# Point changes in a nanobody against a DUF4352 domain-containing protein

Target, a DUF4352 domain-containing protein from Bacillota: MEIIQHEQQKHNILLTSDYCPNQAMINEFQTIFFTCKLQRIELCEKELKDFIVDDGARFLMLHVTIRNITNEILTMYKDDFMITFDNEGPFEAEDNFGIRNQLPDEYALKPQEEISGCLVFIISSSAKKIMLSYTEYFDDESEGKTYKLKYKIG
Starting nanobody, each chain numbered sequentially from its first residue: QVQLVESGGGLVQAGGSLRLSCAASGFTVSGYNMWWYRQAPGKEREWVAAIAKRTDRSWYADSVKGRFTISRDNAKNTVYLQMNSLKPEDTAVYYCNVELTSSSGRISFYWGQGTQVTVSA

Folding the sequences together gives this model.
Amino acid sequence: MEIIQHEQQKHNILLTSDYCPNQAMINEFQTIFFTCKLQRIELCEKELKDFIVDDGARFLMLHVTIRNITNEILTMYKDDFMITFDNEGPFEAEDNFGIRNQLPDEYALKPQEEISGCLVFIISSSAKKIMLSYTEYFDDESEGKTYKLKYKIG
Amino acid sequence: QVQLVESGGGLVQAGGSLRLSCAASGFTVSGYNMWWYRQAPGKEREWVAAIAKRTDRSWYADSVKGRFTISRDNAKNTVYLQMNSLKPEDTAVYYCNVELTSSSGRISFYWGQGTQVTVSA
């Protein structure tokens, strides 16, 4: 897993510079339904594939591995993954742009099945901190625990 | 052409209520995530509330949670911010915002001109 250190202001977003390109630094959470491991953080200026954001924003790509830990088929929704940057948010992951390895908007995992791919977010170009969050949401619309992964990127 | 027009602001005493409206044209509000932001004089703009496209899921800044409610009326193509138990700290210009993707793949954020809310002690 790539982690952008807050104490490295000179190269806090060496986005294509994978601090550990050959080694995942495990940074993960486990809900009652799945595990989510954050493998790499990537920042892309203005353009991602055929998409362009307005000035003052940039793409944030979180490369994750998600594994269904239940004995049932689990439906995942990218909208349940939220980003907070500095004091703004939370905001849902962006719809699938057709980027290689971007996770689908909705997908099913068989028991114990794993999927790897990226969640894409748009954040301020000046953002210095990010927090990925997921809140358990049940069929009766009640909420469970909220899981958070925090990083400094600037 | 995309346009957002906020209304419903005004002067209200602390403890009072106001409902802000964000009337949209050029897109349908049900198809897109929508946000409310606010900016007090001399301060940075801050996020207040969000409502998800296609669903009624909503999120709130900690400072307004339990007091403010975001909603949408698809028939009127309008997003609302119901503000209850208002405090002087809620005094700000309130803006609504949408993220749209053009057919050419340009992702743009559109803002209204804002509506002033003033909460007196």

Everything below is computed, not measured: a model predicts the structures and its own rating of each interface ranks the mutants, so whether any of them really binds is unknown.

## Asn33Gln and Thr55Ser

Carrying Asn33Gln and Thr55Ser, the binder is predicted to form a far stronger interaction with the target than the parent (the best design so far) does, so this mutant becomes the new parent. In CDR1, Asn33 hydrogen-bonds to target Glu92. Gln33 instead reaches the backbone of target Pro90 and Glu92 and lies against Glu92, perhaps because its side chain is longer. Residue 55, in CDR2, has no steady target contact before or after. Nearby, binder Lys53 gains a salt bridge to target Asp79. The two changes come together, so neither can claim the gain.

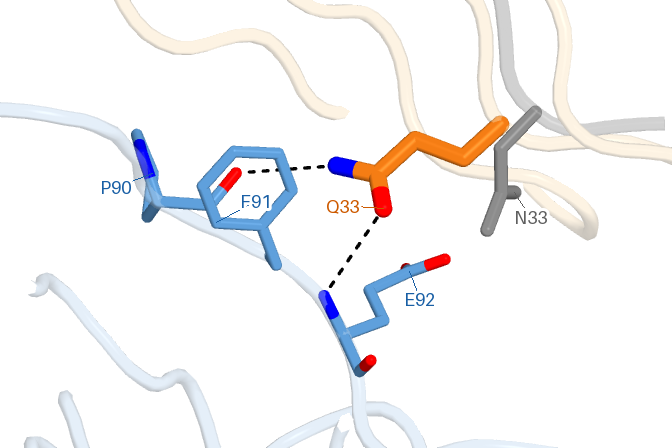
Close-up of Asn33Gln with target Pro90, Phe91 and Glu92; the old side chain is gray, the new one orange and the target's residues blue. Each close-up shows one of several predicted models, with close polar atoms joined by dashes; the discussion ignores those that don't recur across predictions.

## Arg57Pro, Gly105Thr and Ile107Gly

Arg57Pro, Gly105Thr and Ile107Gly together are predicted to weaken affinity for the target severely, and the parent stays. In the parent, Arg57 in CDR2 forms a salt bridge with target Glu143, while Gly105 and Ile107 in CDR3 pair backbone to backbone with target Ile52. Ile107 also buries its side chain among target Phe51, Phe59, Phe97 and Ile122. The mutant has no reliable predicted pose, so its new contacts can't be read. Glycine has no side chain to fill that greasy pocket, which may be part of the problem.

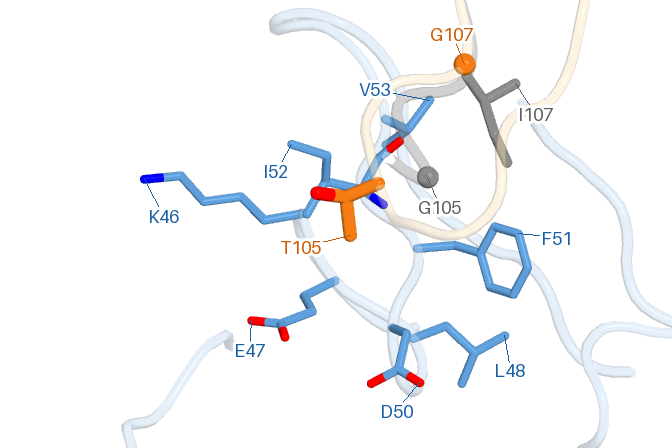
Close-up of Ile107Gly and Gly105Thr, laid onto the earlier design's pose, near target Asp50, Phe51, Ile52 and Val53.

## Arg54Thr, Arg57Tyr and Ser108Arg

When Arg54Thr, Arg57Tyr and Ser108Arg are applied, contact with the target should weaken drastically; the parent is kept. Arg54, in CDR2, bridges target Asp79 and Asp95, and Arg57 bridges target Glu143. Ser108, in CDR3, hydrogen-bonds to target Asp54. The model can't place this mutant with confidence. A plausible reason is charge: threonine and tyrosine can't replace the two arginines' salt bridges to an acidic surface.

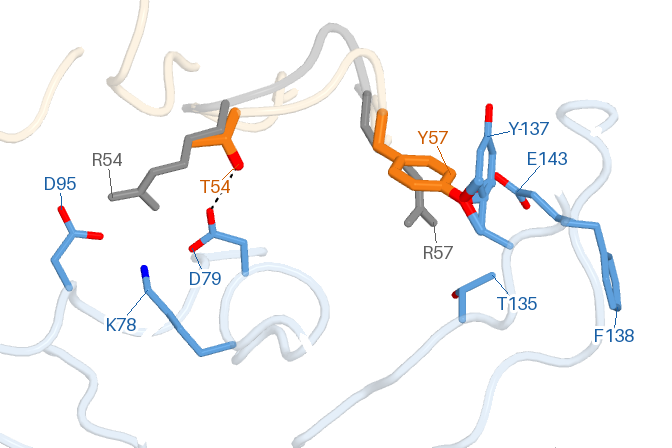
Close-up of Arg57Tyr and Arg54Thr with target Asp79, Asp95 and Glu143.

## Ala52Lys, Lys53Asn and Ile107His

With Ala52Lys, Lys53Asn and Ile107His, the binder is predicted to form a far weaker interaction than the parent's, and the parent stands. Ala52 in CDR2 only grazes target Glu92. Its neighbor Lys53 does much more, with salt bridges to target Asp79 and Asp95, and Ile107 fills the hydrophobic pocket. Again no trustworthy pose emerges. Losing the lysine's charge and putting a polar ring in a greasy pocket could both hurt, but the trial can't separate them.

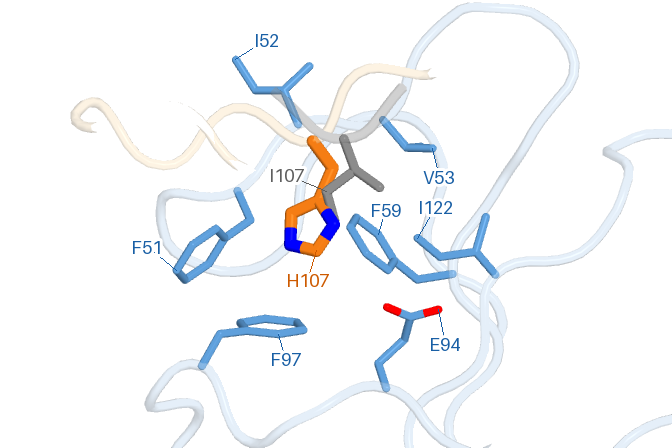
Close-up of Ile107His with target Phe51, Phe59, Phe97 and Ile122.

## Gln33Arg, Glu99Tyr and Ser108His

The combination of Gln33Arg, Glu99Tyr and Ser108His is predicted to reduce affinity for the target drastically, so the parent is unchanged. Gln33 holds the backbone of target Pro90 and Glu92, Ser108 hydrogen-bonds to target Asp54, and Glu99 in CDR3 sits uncomfortably near target Glu94, like charge facing like. Removing that repulsion looks sensible on paper, yet the mutant's pose is too uncertain to interpret, and the parent's contacts don't explain the size of the drop.

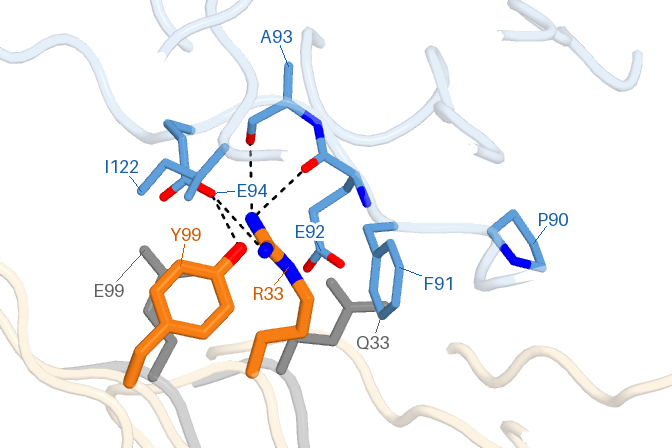
Close-up of Gln33Arg and Glu99Tyr with target Pro90, Glu92 and Glu94.

## Ser103Asp

When Ser103Asp is applied, contact with the target should persist about unchanged, and the parent is retained. Residue 103 is in CDR3 but makes no steady target contact as either serine or aspartate, which probably explains the flat result. Elsewhere, binder Arg57 trades its salt bridge with target Glu143 for a hydrogen bond to the backbone of target Thr135.

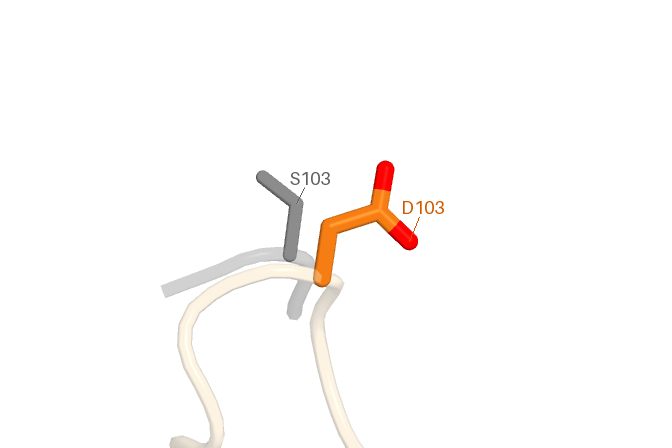
Close-up of Ser103Asp, with no target residue near enough to be drawn.

## Lys53His and Gly105Met

Carrying Lys53His and Gly105Met, the binder is predicted to form a weaker interaction with the target than the parent does, and is not carried forward. Lys53 loses its salt bridges to target Asp79 and Asp95; His53 keeps only a hydrogen bond to target Glu92. Met105 preserves the backbone pairing with target Ile52 and adds packing on target Asp50 and Phe51. That extra packing evidently doesn't make up the difference, and the lost lysine charge is a likely reason.

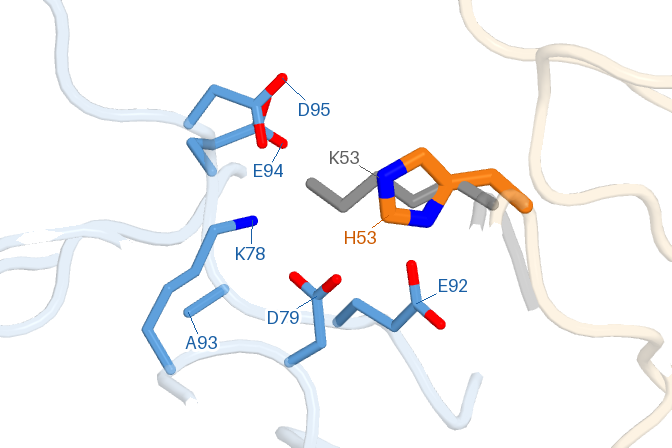
Close-up of Lys53His with target Asp79, Glu92 and Asp95.

## Gln33Trp, Trp35Ile and Arg54Leu

Gln33Trp, Trp35Ile and Arg54Leu together are predicted to improve affinity for the target, and this mutant becomes the parent. Trp33 gives up the glutamine's hydrogen bonds but covers target Met82, Phe91 and Glu92. Ile35, also in CDR1, still packs on target Phe91, as Trp35 did. Leu54 makes no steady contact, so the salt bridges to target Asp79 and Asp95 are gone. The broad aromatic surface of Trp33 may outweigh that loss, though this trial alone can't assign credit.

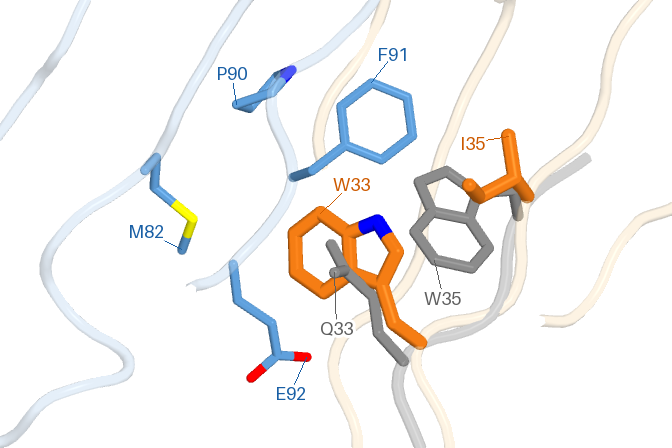
Close-up of Gln33Trp and Trp35Ile with target Met82, Phe91 and Glu92.

## Ile35Ala

When Ile35Ala is applied, contact with the target should weaken drastically, so Ile35 stays. This is a single change, so the effect belongs to this position. Ile35 packs on target Phe91; Ala35 has no steady contact, probably because it is too small. Neighbors suffer too: binder Tyr37 loses its hydrogen bond to target Glu88, and binder Trp47 no longer packs on target Glu88 or Phe91.

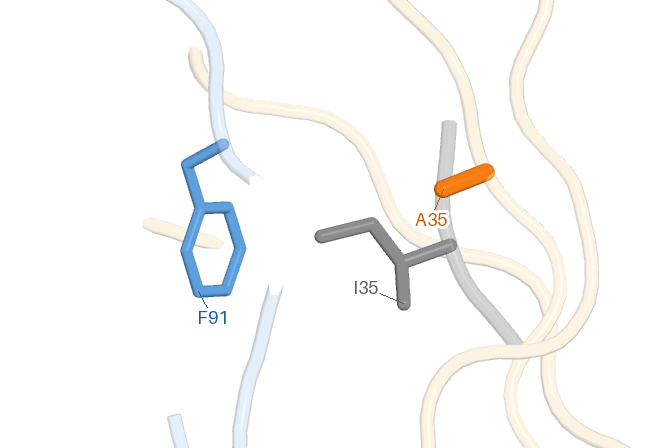
Close-up of Ile35Ala with target Phe91.

## Arg106Trp and Phe109His

With Arg106Trp and Phe109His, the binder is predicted to form a far weaker interaction than the parent's, and the parent stays. Both residues are in CDR3. In this parent, Arg106 makes only marginal contact with target Ile52 and Asp54, while Phe109 packs on target Val53 and Ala57. The mutant's pose isn't dependable. Swapping phenylalanine for the more polar histidine on an apolar patch may contribute, but such modest contacts don't account for so large a loss.

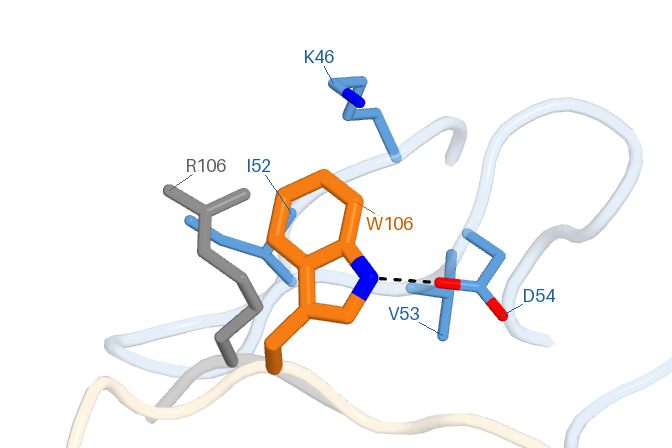
Close-up of Arg106Trp with target Ile52, Val53 and Asp54.

## Trp33Met and Glu99Arg

Trp33Met with Glu99Arg is predicted to leave affinity for the target about as it is, and the parent is kept. Met33 still packs on target Phe91 but gives up target Met82 and Glu92. Arg99 turns the repulsion from target Glu94 into a salt bridge and also packs on target Ile122. One reading is that a loss at 33 and a gain at 99 cancel, but the pair was never split.

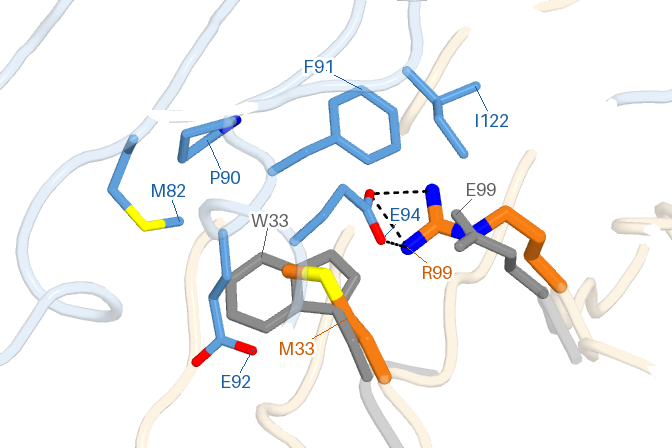
Close-up of Trp33Met and Glu99Arg with target Phe91, Glu92, Glu94 and Ile122.

## Leu54Arg

When Leu54Arg is applied, contact with the target should strengthen, and this mutant becomes the parent. Leu54 has no steady contact. Arg54 forms salt bridges with target Asp79, Asp95 and Asp105, despite sitting near the like-charged target Lys78. Positive charge among three aspartates is the likely reason. Since this undoes one of the three changes made alongside Trp33 and Ile35, leucine at 54 was probably not what helped there.

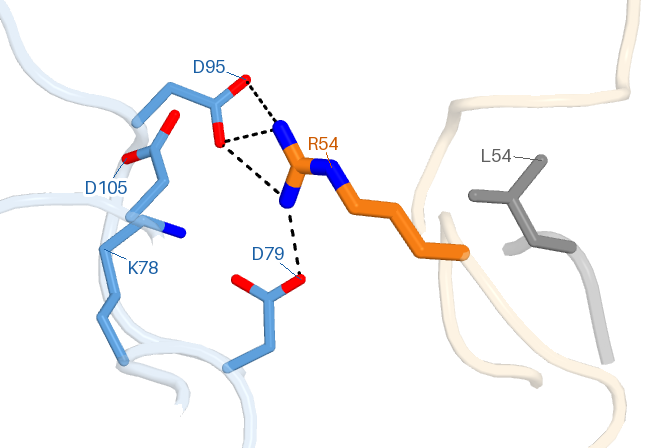
Close-up of Leu54Arg with target Lys78, Asp79, Asp95 and Asp105.

## Ile107Ser

Carrying Ile107Ser, the binder is predicted to form a far weaker interaction with the target than the parent does, so isoleucine remains. Ser107 keeps the backbone hydrogen bonds to target Ile52 and Asp54. What disappears is the side chain's packing on target Phe51, Val53, Phe59, Phe97 and Ile122. As a single change with the backbone pairing intact, it points to the lost hydrophobic bulk.

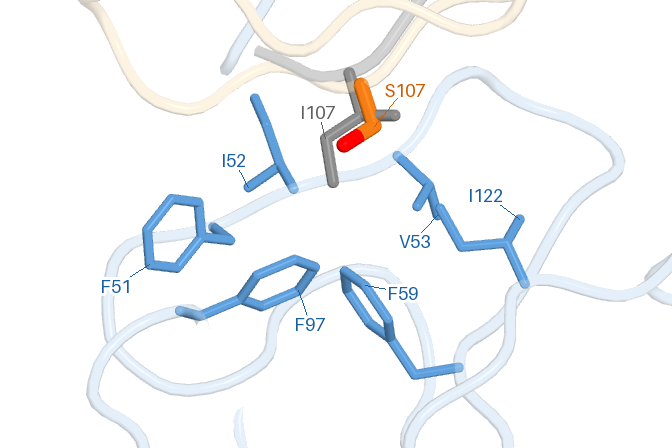
Close-up of Ile107Ser with target Phe51, Val53, Phe59, Phe97 and Ile122.

## Ile35Trp and Gly105Thr

Ile35Trp and Gly105Thr together are predicted to weaken affinity for the target severely, and the parent stays. On paper the direct contacts look good: Trp35 packs on target Phe91 and Glu92, and Thr105 keeps the backbone pairing with target Ile52 while adding contacts to target Asp50 and Phe51. But Trp33 shifts off target Phe91, and Tyr37 loses target Glu88. Two bulky tryptophans may crowd each other, though the contacts don't settle it.

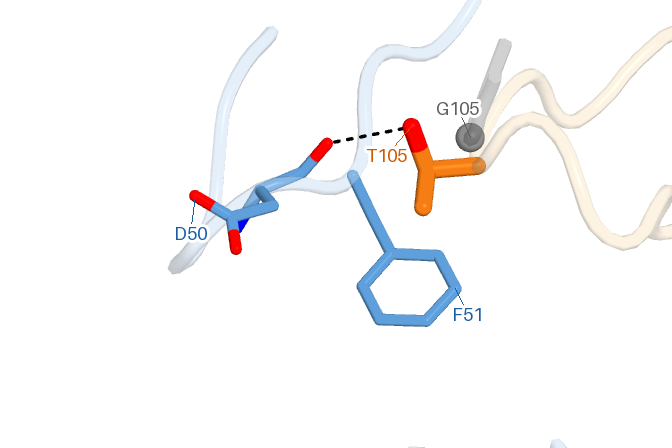
Close-up of Gly105Thr with target Asp50 and Phe51.

## Ala52Asn, Lys53Arg and Arg106Lys

When Ala52Asn, Lys53Arg and Arg106Lys are applied, contact with the target should weaken, and the parent is retained. Asn52 grazes target Glu92 just as Ala52 did, and Lys106 keeps the salt bridge with target Asp54. Arg53 holds target Glu92 and Asp95 but loses Asp79, and neighboring Arg54 loses Asp95. Positive charge is conserved at 53 and 106, so charge alone evidently isn't enough; the larger arginine may fit less well at 53.

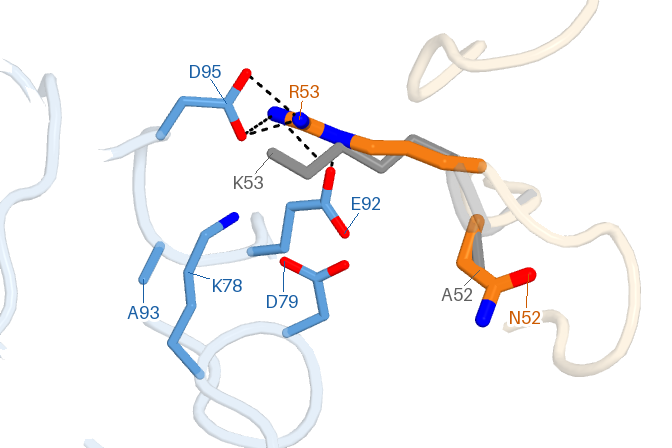
Close-up of Lys53Arg and Ala52Asn with target Asp79, Glu92 and Asp95.

## Trp33Asn

With Trp33Asn, the binder is predicted to form a weaker interaction than the parent's, so tryptophan stays. Asn33 only brushes target Glu92, whereas Trp33 covers target Met82, Phe91 and Glu92. Lys53 also loses its salt bridge to Glu92. The small polar side chain probably can't replace the tryptophan's aromatic surface.

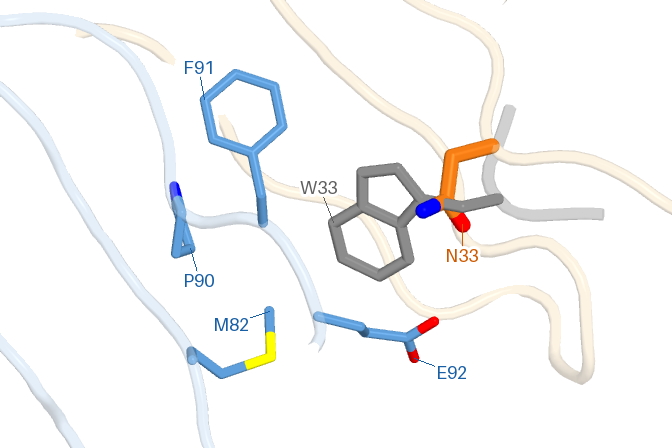
Close-up of Trp33Asn with target Met82, Phe91 and Glu92.

## Lys53Tyr, Thr101Ile and Ser104Gly

Lys53Tyr, Thr101Ile and Ser104Gly together are predicted to weaken affinity for the target, and the parent stands. Tyr53 keeps one hydrogen bond to target Asp95 in place of salt bridges to target Asp79, Glu92 and Asp95. In CDR3, Ile101 adds target Phe97 to its packing on Phe51, and residue 104 still just touches target Asp50. The lost charge at 53 is the likeliest cost.

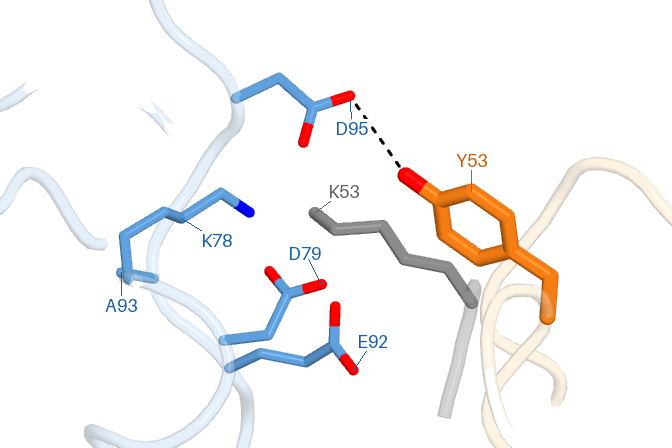
Close-up of Lys53Tyr with target Asp79, Glu92 and Asp95.

## Lys53Asp

When Lys53Asp is applied, contact with the target should weaken, and lysine is kept. Asp53 puts a negative charge beside target Asp79, Glu92 and Asp95, where Lys53 forms salt bridges with all three. Repulsion in place of attraction is the natural inference, and here no other change muddies it.

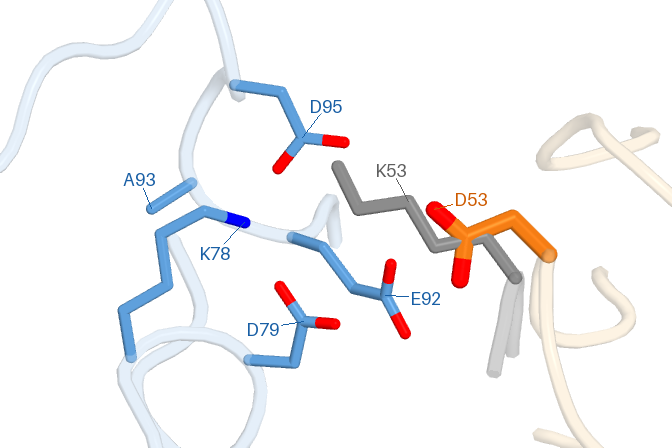
Close-up of Lys53Asp with target Asp79, Glu92 and Asp95.

The overall best is therefore the Leu54Arg mutant, which differs from the start by Asn33Trp, Trp35Ile and Thr55Ser and is predicted to bind far better than it.

Final design: QVQLVESGGGLVQAGGSLRLSCAASGFTVSGYWMIWYRQAPGKEREWVAAIAKRSDRSWYADSVKGRFTISRDNAKNTVYLQMNSLKPEDTAVYYCNVELTSSSGRISFYWGQGTQVTVSA

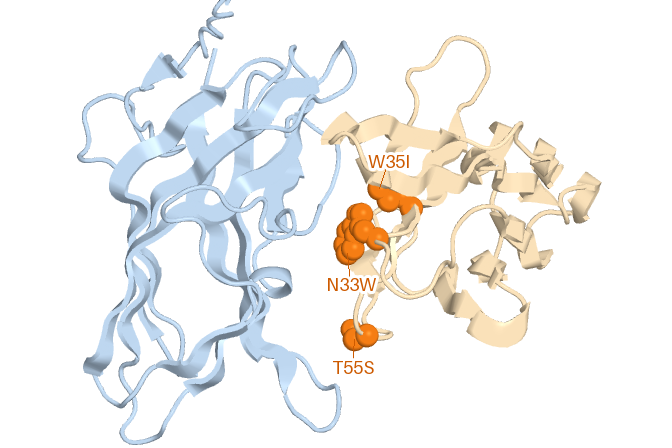
The whole final complex, with the target pale blue, the binder pale orange and the side chains that differ from the start shown as orange spheres.

## What this target wants from a binder

The predictions favor a greasy anchor in CDR3 and positive charge in CDR2, with a snug apolar CDR1 between them.

Position 107 wants a hydrophobic side chain such as isoleucine, set among target Phe51, Val53, Phe59, Phe97 and Ile122. Serine alone is costly there, and glycine and histidine appear only in mutants that fare badly.

In CDR1, position 33 favors broad tryptophan over asparagine against target Met82 and Phe91; methionine holds level only alongside Glu99Arg. Position 35 favors isoleucine. Alanine is too small, and tryptophan next to Trp33 does badly, though Gly105Thr came with it.

In CDR2, lysine at 53 and arginine at 54 suit the acidic patch of target Asp79, Glu92, Asp95 and Asp105. Aspartate at 53 is clearly disfavored. Asparagine, histidine, tyrosine and even arginine also lose there, but always in company.

Arg57, Arg106 and Ser108 face acidic target residues and look worth keeping, though no single change tests them. Gly105 is similar: each replacement came with another change, and each mutant lost. Position 103 appears free to vary. Arginine at 99, facing target Glu94, remains an open question worth testing alone.